User: A tryptophan on a strand of ribosomal silencing factor RsfS, from Bacteroidota, marks the site for this 70-residue minibinder. How do the two meet?

Target sequence: MKKTKKGIADITQQELTDAIVEAIRIKKGEGITGLDLTHLNTSICNAFVIAHGSSSVQVKAIAESVEDQVRDLHQRKPYHREGFENSHWILLDYGSIIVHVFLKNYRDFYDLEGLWADGHRTDYAS

Starting binder: MKKILKEYKEVMKELEEAEKKMNLPPFNFLMFKRGLEENLKNKPDKEKEKIMKSDIKYGKKYLKKLKEKQ

Here is the predicted structure of the unmutated complex.
């Protein structure tokens, strides 16, 4: 089906996740991890999608791929985009999903997965 | 409610200061701010308190992690 069919209809969280994960794969992002937070009592969001790159250039490319893919497929842009200046940790806030693209050593240092270990984890194949 | 809201705002201020000082994306600050401005806005007080306590818990864990890594 072409994307022009009812282009203003709300997308499901799964459709948004699928677009995000595919965009990360296109730029060879690694360690693609979903954390489902919907069973927790938090105001933050329903889920994180976390990935890393091996250089700041790749981190930026991954994040830009996410923005492009979500815009092209679903006509959505993030409410907030942060961290592009140094591209060590880029945040894209889509409301229900927050995307975190890290340089590898920053991912290991901040360990969001450990801080949010109560979340239900899904690992996506690269 | 009044006490928990004060604590929520105090944690939000600490997150802003810590994330700025360490030159990090203001992830936790923005999420607390969005909580106050949008996600909690029209919820019953009991539900708001439950959510704010959970957010405070995670915010404090993050702040502790930042201090340990400095």
């Amino acid at each position: 089906m072409k994307k022009t069919k009812k282009g203003i209809a709300d997308i499901t969280q799964q459709e948004l996740t699928d677009a995000i994960v595919e965009a990360i794969r296109i730029k060879k992002g690694e360690g693609i991890t979903g954390l489902d937070l919907t069973h927790l009592n938090t105001s933050i969001c329903n889920a994180f999608v976390i990935a890393h790159g091996s250089s700041s250039v790749q981190v930026k490319a991954i994040a830009e791929s996410v923005e492009d893919q979500v815009r092209d497929l679903h006509q959505r842009k993030p409410y907030h985009r942060e961290g592009f200046e140094n591209s060590h940790w880029i945040l894209l806030d889509y409301g229900s999903i927050i995307v975190h693209v890290f340089l590898k050593n920053y991912r290991d240092f901040y360990d969001l997965e450990g801080l949010w270990a109560d979340g239900h984890r899904t690992d996506y194949a690269s | 409610m009044k006490k928990i809201l004060k604590e929520y705002k105090e944690v939000m201020k600490e997150l802003e200061e810590a994330e700025k000082k360490m030159n990090l994306p203001p992830f936790n600050f923005l999420m607390f701010k969005r909580g106050l401005e949008e996600n909690l806005k029209n919820k019953p007080d009991k539900e708001k308190e439950k959510i704010m306590k959970s957010d405070i818990k995670y915010g404090k864990k993050y702040l502790k992690k930042l201090k340990e890594k400095q």

Model: All structures and binding outcomes here are computed predictions, with nothing measured. That tryptophan, target Trp89, forms a hydrophobic patch with Phe48 and Leu91, covered by Phe27 from the binder's second helix. The binder's third helix runs from the target's Asn41 to Ser43 loop across to its helical Phe109, Tyr110 and Leu115. Substitutions are always in the binder, and the partners they touch are the target's.

User: Binder Pro25 touches Trp89, Met31 touches Ile44 and Ile98, Asp55 hydrogen-bonds to Thr42 and Ser43, and Lys65 lies against Tyr110. What does combining p.Pro25Phe, p.Met31Leu, p.Asp55Gln and p.Lys65Leu do to binding?

Model: It weakens predicted binding. Phe25 moves to Glu82, Leu31 loses Ile44 and Gln55 loses Ser43, while Leu65 keeps Tyr110. Thinner coverage of the site may be responsible, though no single substitution can be blamed. The start remains the working design, which changes only when a variant beats it.

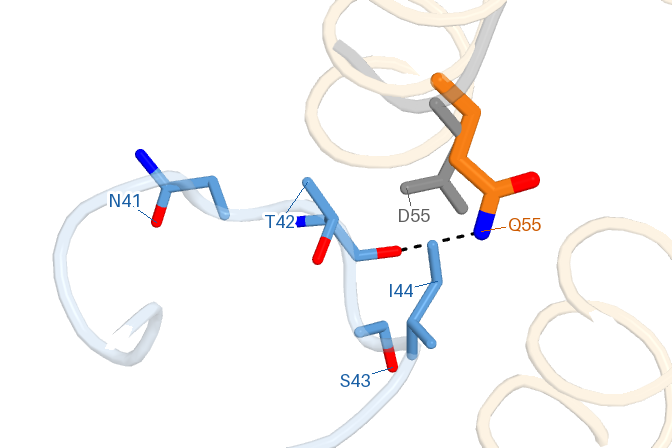
Binder p.Asp55Gln beside target Thr42 and Ser43, with the old side chain gray, the new one orange and target residues blue. In every panel, a dashed line is a polar contact in that particular model; the text counts only contacts that most of the models share.

User: Binder Leu40, in a loop, rests against Ser43. Does p.Leu40Ile do anything to binding at all?

Model: Not really, it is predicted to be neutral, and it is not kept. Ile40 only grazes Ser43, suggesting that this contact tolerates a small change in shape.

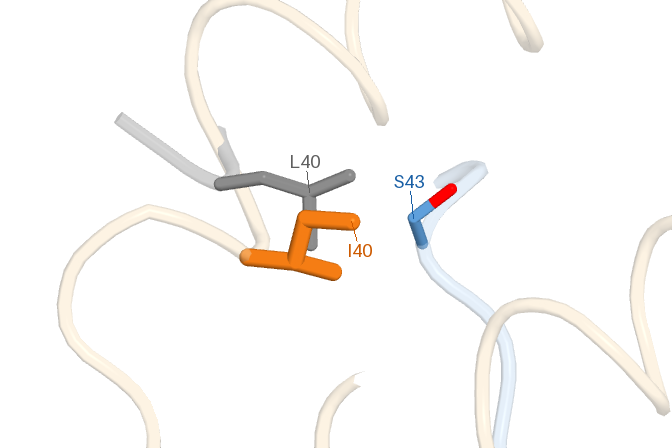
Binder p.Leu40Ile beside target Ser43.

User: Binder loop residue Leu24 touches Tyr110, and Asp55 bonds to Thr42 and Ser43. Indicate whether p.Leu24Val with p.Asp55His raises, lowers or preserves binding.

Model: The pair preserves it in the predictions, so the working design stays. Val24 reaches both Trp89 and Tyr110, while His55 bonds to the Thr42 backbone but loses Ser43. Added packing may offset the lost hydrogen bonds.

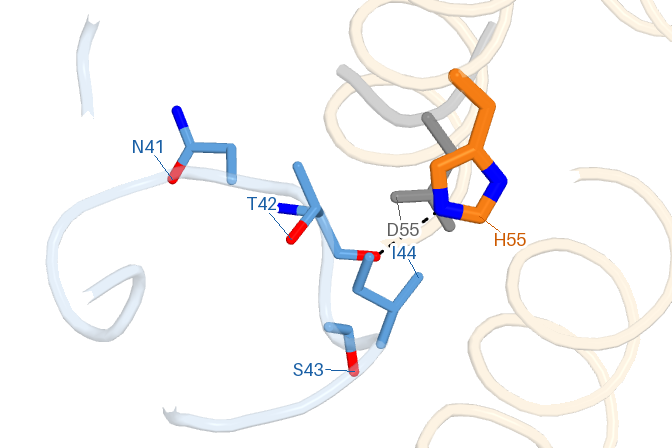
Binder p.Asp55His beside target Thr42 and Ser43.

User: Binder Leu40 touches Ser43 and Lys50 touches Asn41, while the binder's Asn42 and Lys43 have no lasting partners. Any binding benefit from p.Leu40Ile, p.Asn42Asp, p.Lys43Leu and p.Lys50Ser?

Model: Yes, a large predicted benefit, and this becomes the working design. Ser50, on the third helix, hydrogen-bonds to Asn41 through both backbone and side chain. Ile40 stays on Ser43, and Asp42 and Leu43 remain off the interface. A short hydroxyl side chain plausibly suits the target's amide better than lysine does, but its contribution is not isolated.

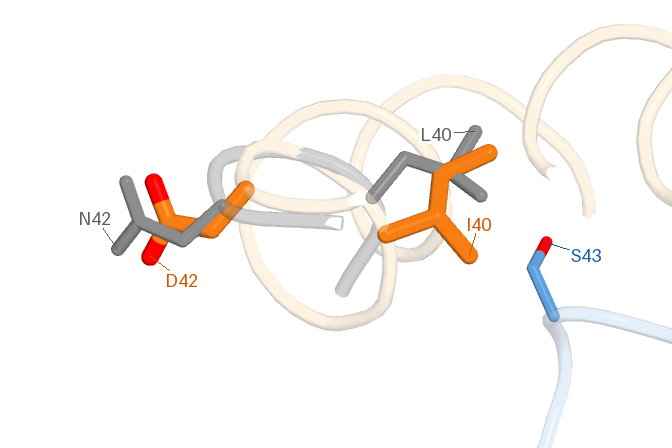
Binder p.Leu40Ile and p.Asn42Asp with target Ser43.

User: The backbone of binder Asn23 now bonds to Asn86, while Phe29 touches His80, Ile40 touches Ser43 and Lys69 touches Phe109. Explain what p.Asn23Arg, p.Phe29Pro, p.Ile40Leu and p.Lys69Ser do to binding.

Model: They greatly impair modelled binding. Arg23 and Pro29 lose their partners, while the other two positions keep theirs. Proline lacks a backbone amide hydrogen and may also distort the second helix.

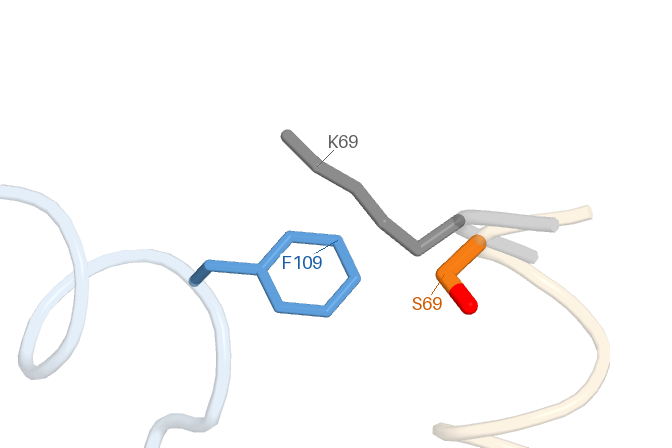
Binder p.Lys69Ser beside target Phe109.

User: Binder Asn23 bonds to Asn86, Pro25 covers Glu82, Trp89 and Leu91, Ile51 lies along Asn41 to Ser43, and Lys57 brushes Asp118. What do p.Asn23Thr, p.Pro25Val, p.Ile51Thr and p.Lys57Gln do to binding?

Model: They weaken it sharply in the predictions. Val25 keeps the same partners and Thr51 gains a hydrogen bond to Asn41, but Thr23 and Gln57 have no stable contact. A looser loop and less hydrophobic bulk at position 51 may outweigh that gain.

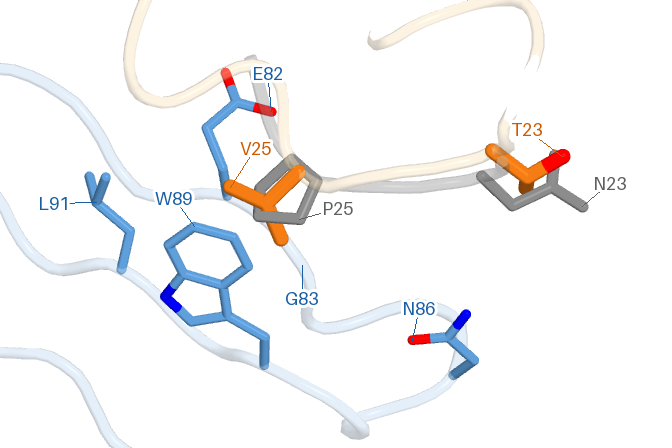
Binder p.Pro25Val and p.Asn23Thr with target Glu82, Asn86, Trp89 and Leu91.

User: Binder Arg34 forms a salt bridge with Asp93 and bonds to the Ile44 backbone, Leu36 and Ile40 sit by Ser43, and Lys61 bonds to the Leu115 backbone. Do p.Arg34Asn, p.Leu36Thr, p.Ile40Leu and p.Lys61Trp do anything to binding at all?

Model: Yes, they greatly weaken computed binding. No reliable complex emerges, so the new contacts are unknown. Asparagine lacks arginine's charge and reach, and tryptophan may crowd Leu115.

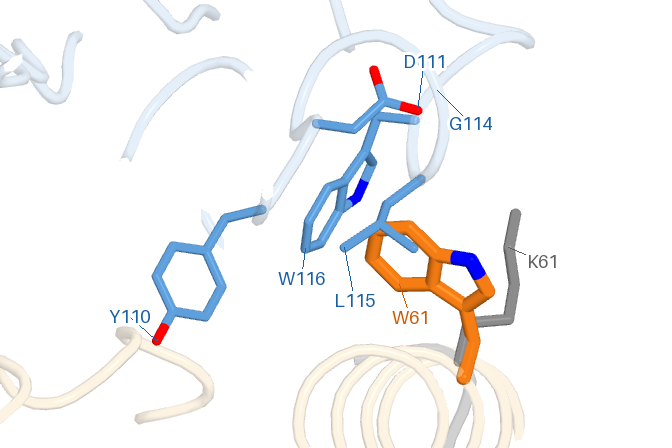
Binder p.Lys61Trp near target Gly114, Leu115 and Trp116, with the variant laid onto the earlier design's pose.

User: Binder Pro26 touches Glu82, and Lys65 lies against Phe109 and Tyr110, bonding to the Phe109 backbone. Indicate whether p.Pro26Lys with p.Lys65Tyr raises, lowers or preserves binding.

Model: The pair lowers predicted binding. Lys26 touches Glu82 without forming a salt bridge, and Tyr65 sits against Tyr110 and Asp111 without the backbone bond. Binder Phe27 and Met31 both leave Trp116, so poorer seating of the second helix could explain the decline.

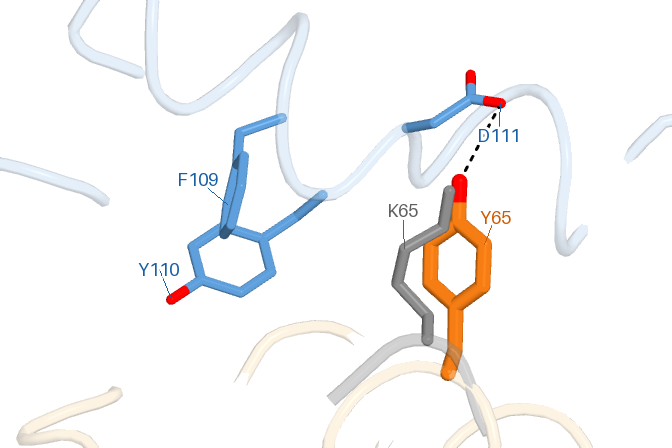
Binder p.Lys65Tyr beside target Phe109, Tyr110 and Asp111.

User: Binder Glu38 has no regular partner, Ile40 touches Ser43, Ile51 lines Asn41 to Ser43, and Leu66 meets Tyr110. Any binding benefit from p.Glu38Asp, p.Ile40Trp, p.Ile51Val and p.Leu66Glu?

Model: None. Together they are a large predicted liability, and the binder cannot be placed with confidence. A charge against the Tyr110 ring and a bulky indole beside Ser43 are both plausible causes.

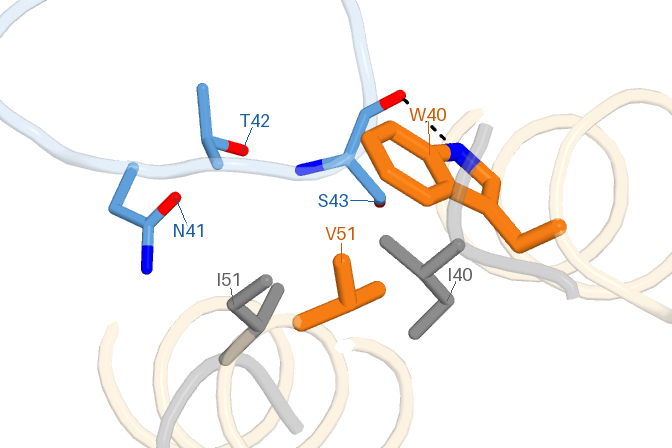
Binder p.Ile51Val and p.Ile40Trp with target Asn41, Thr42 and Ser43.

User: On the third helix, binder Tyr58 rests on Trp116 and hydrogen-bonds to Asp118, while Lys65 meets Phe109 and Tyr110. Explain what p.Tyr58Gly with p.Lys65Thr does to binding.

Model: It severely impairs modelled binding. Gly58 loses both partners, and Thr65 only skims Leu115. Removing the ring and its hydroxyl probably leaves a gap, and glycine may loosen the helix, though either substitution could contribute.

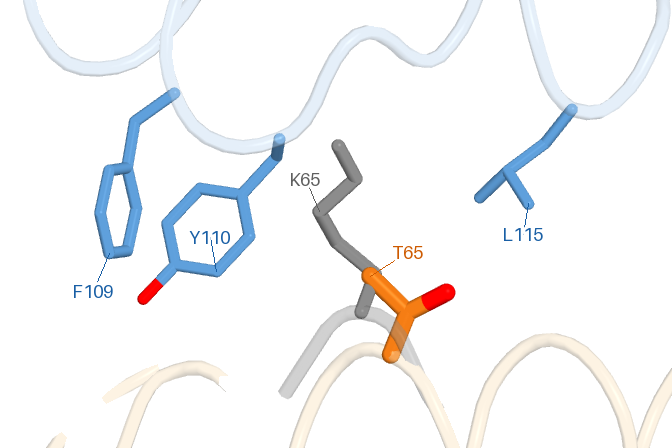
Binder p.Lys65Thr near target Phe109, Tyr110 and Leu115.

User: Binder Leu24, in the loop before the second helix, leans on Tyr110. What does p.Leu24Arg do to binding?

Model: It strengthens predicted binding and joins the working design. Arg24 lies against Trp89 and Tyr110 and hydrogen-bonds to the tyrosine. Its long chain and flat, charged tip likely suit these aromatic rings. The binder also shifts: Met31 gains Phe48 and Leu91, while Pro25 leaves Trp89 and Leu91, and Asn23 releases Asn86.

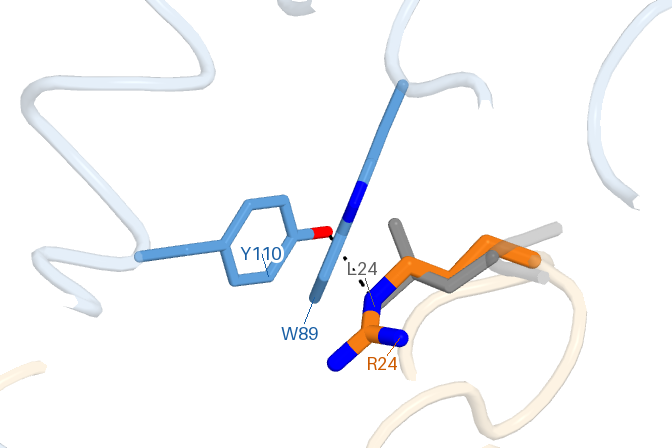
Binder p.Leu24Arg beside target Trp89 and Tyr110.

User: Binder Asn39, ending the second helix, bonds to the backbone of Ser43 and Ile44, and Tyr62 touches Leu115. Does p.Asn39Met with p.Tyr62Met do anything to binding at all?

Model: Yes, it sharply weakens computed binding. Met39 touches Gly95 instead, Met62 keeps Leu115, and binder Arg34 loses a salt bridge to Glu82. Methionine cannot replace the amide's hydrogen bonds, a likely cost, although losing the ring at 62 may matter too.

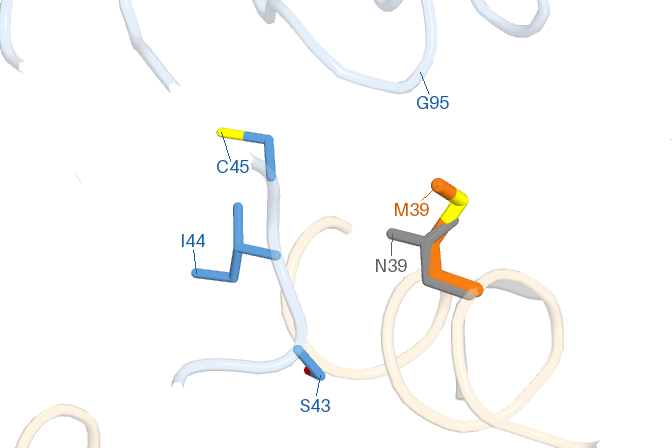
Binder p.Asn39Met near target Ser43, Ile44 and Gly95.

User: Binder Arg24 holds Trp89 and Tyr110, Gly35 grazes Ser43 and Ile44, Tyr58 meets Leu40, Trp116 and Asp118, and Lys61 bonds to Leu115. Indicate whether combining p.Arg24Met, p.Gly35Leu, p.Tyr58Leu and p.Lys61Ile raises, lowers or preserves binding.

Model: It lowers predicted binding greatly, leaving no trustworthy arrangement to inspect. The variant removes hydrogen-bonding side chains and adds bulk near the target loop, and either could disrupt the fit.

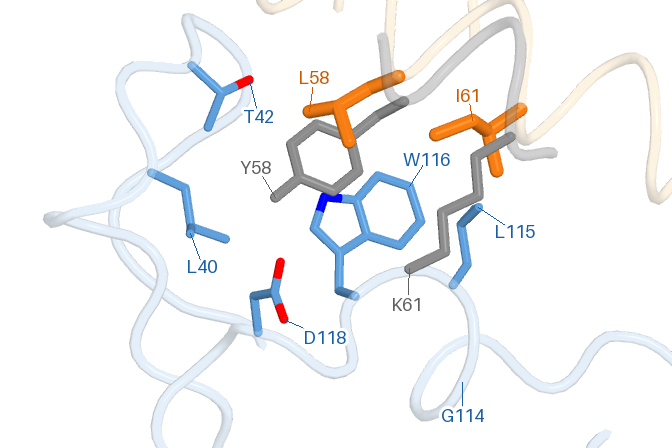
Binder p.Tyr58Leu and p.Lys61Ile with target Leu115, Trp116 and Asp118.

User: Binder Arg24 meets Trp89 and Tyr110, Met31 spans Ile44, Phe48, Leu91, Ile98 and His100, Glu37 has no lasting partner, and Tyr62 touches Leu115. Any binding benefit from p.Arg24Leu, p.Met31Ile, p.Glu37Lys and p.Tyr62Phe?

Model: None. The set is a major liability in the predictions. Leu24 loses Trp89 and the Tyr110 hydrogen bond, Ile31 reaches only Ile44 and Ile98, and Lys37 stays free. Phe62 adds Trp89 and Tyr110, apparently too little to replace the arginine and methionine's flexible reach.

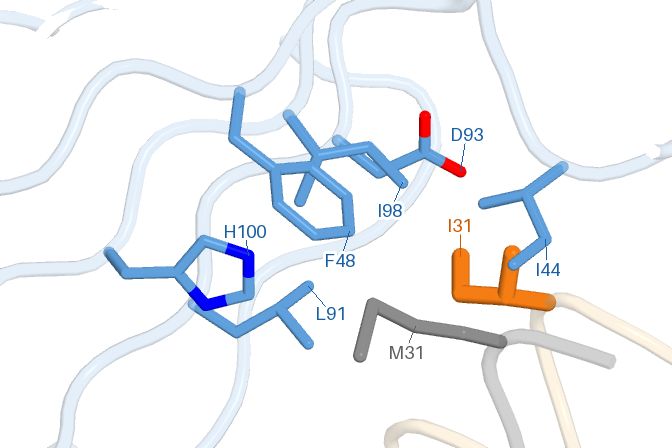
Binder p.Met31Ile among target Ile44, Phe48, Leu91, Ile98 and His100.

User: Binder Gly35, on the second helix, lightly contacts Ser43 and Ile44. Explain what p.Gly35Leu alone does to binding.

Model: It drastically impairs modelled binding, and no dependable complex forms. Glycine probably lets the helix approach the target loop where leucine has no room. This substitution could by itself account for the loss in the earlier variant that contains it.

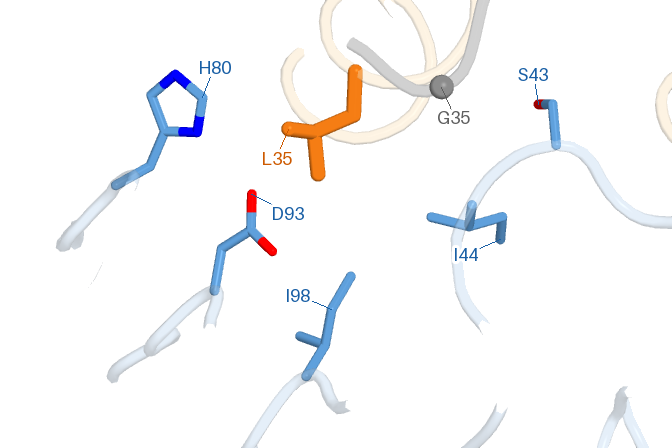
Binder p.Gly35Leu beside target Ser43 and Ile44.

User: Binder Asn28 brushes Trp89, Leu112 and Leu115, and Asp55 bonds to Thr42 and Ser43. What does p.Asn28Trp with p.Asp55Ser do to binding?

Model: It greatly weakens predicted binding. Trp28 reaches Phe48, Trp89, Leu112 and Trp116, but binder Met31 loses Leu91 and His100, and Ser55 scarcely reaches Thr42. The indole may displace existing packing while the shorter serine lets go of the loop.

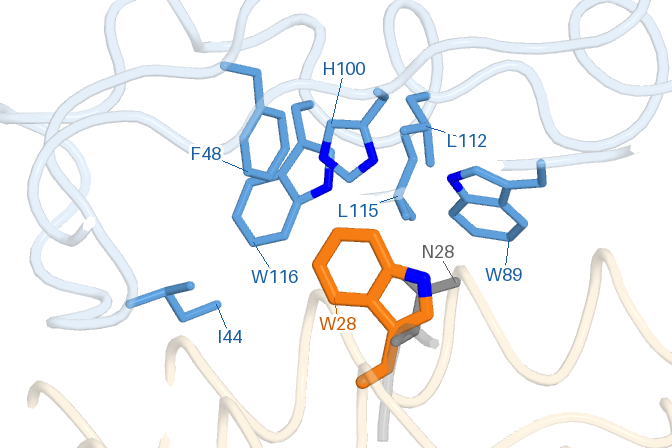
Binder p.Asn28Trp among target Phe48, Trp89, Leu112 and Trp116.

User: On the third helix, binder Ser54 bonds to the backbone of target Leu40, while Lys65 forms a salt bridge with Asp111 and touches Leu115. Does p.Ser54Asn with p.Lys65Met do anything to binding at all?

Model: Yes, it strengthens computed binding, and both are kept. Asn54 bonds to the backbones of Leu40 and Asn41, and Met65 rests against Asp111 and Leu115. Binder Lys61 gains the Gly114 backbone, while Ser50 loses a bond to Asn41. The added backbone bonds may outweigh the losses, but the two substitutions' effects cannot be separated.

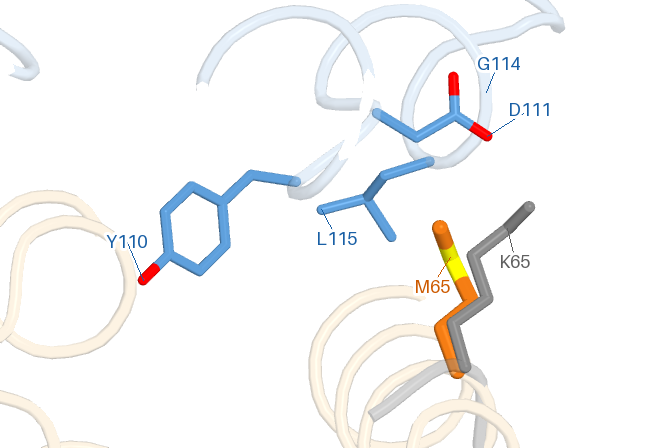
Binder p.Lys65Met beside target Asp111 and Leu115.

User: Which design ranks highest overall, and what does this target want?

Model: The best carries p.Leu24Arg, p.Leu40Ile, p.Asn42Asp, p.Lys43Leu, p.Lys50Ser, p.Ser54Asn and p.Lys65Met. It is predicted to bind far better than the start, with a confidently modelled interface.

Final binder: MKKILKEYKEVMKELEEAEKKMNRPPFNFLMFKRGLEENIKDLPDKEKESIMKNDIKYGKKYLKMLKEKQ

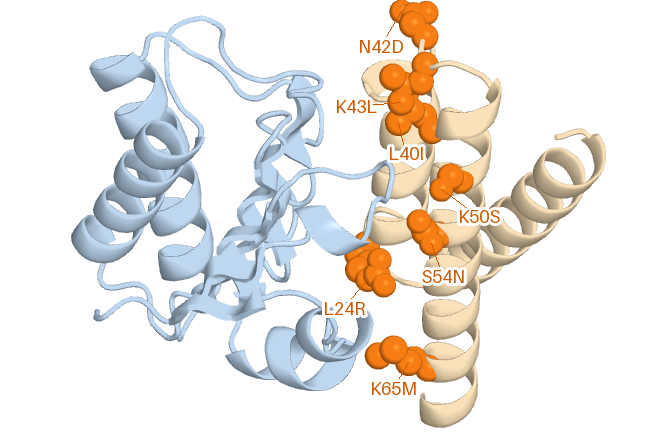
The whole final complex, with the target pale blue, the binder pale orange and side chains that differ from the start as orange spheres.

The predictions favor a hydrophobic centre, with binder Phe27 on Trp89 and Leu91, flexible Met31 reaching Phe48 and Ile98, and Phe32 on Ile44 and Trp116. Around it they favor side chains that both pack and hydrogen-bond: Arg24 at Trp89 and Tyr110, Tyr58 at Trp116 and Asp118, and Lys61 at Leu115. The target's Leu40 to Ile44 stretch offers backbone groups to short polar residues, here binder Asn39, Asn54 and Asp55, with Ile51 packed alongside.

The clearest thing to avoid is bulk at binder Gly35. Less certainly, because the evidence comes from combined substitutions, the predictions disfavor tryptophan at 28, proline at 29, branched side chains at 31, and removing the hydrogen-bonding groups at 39 and 58.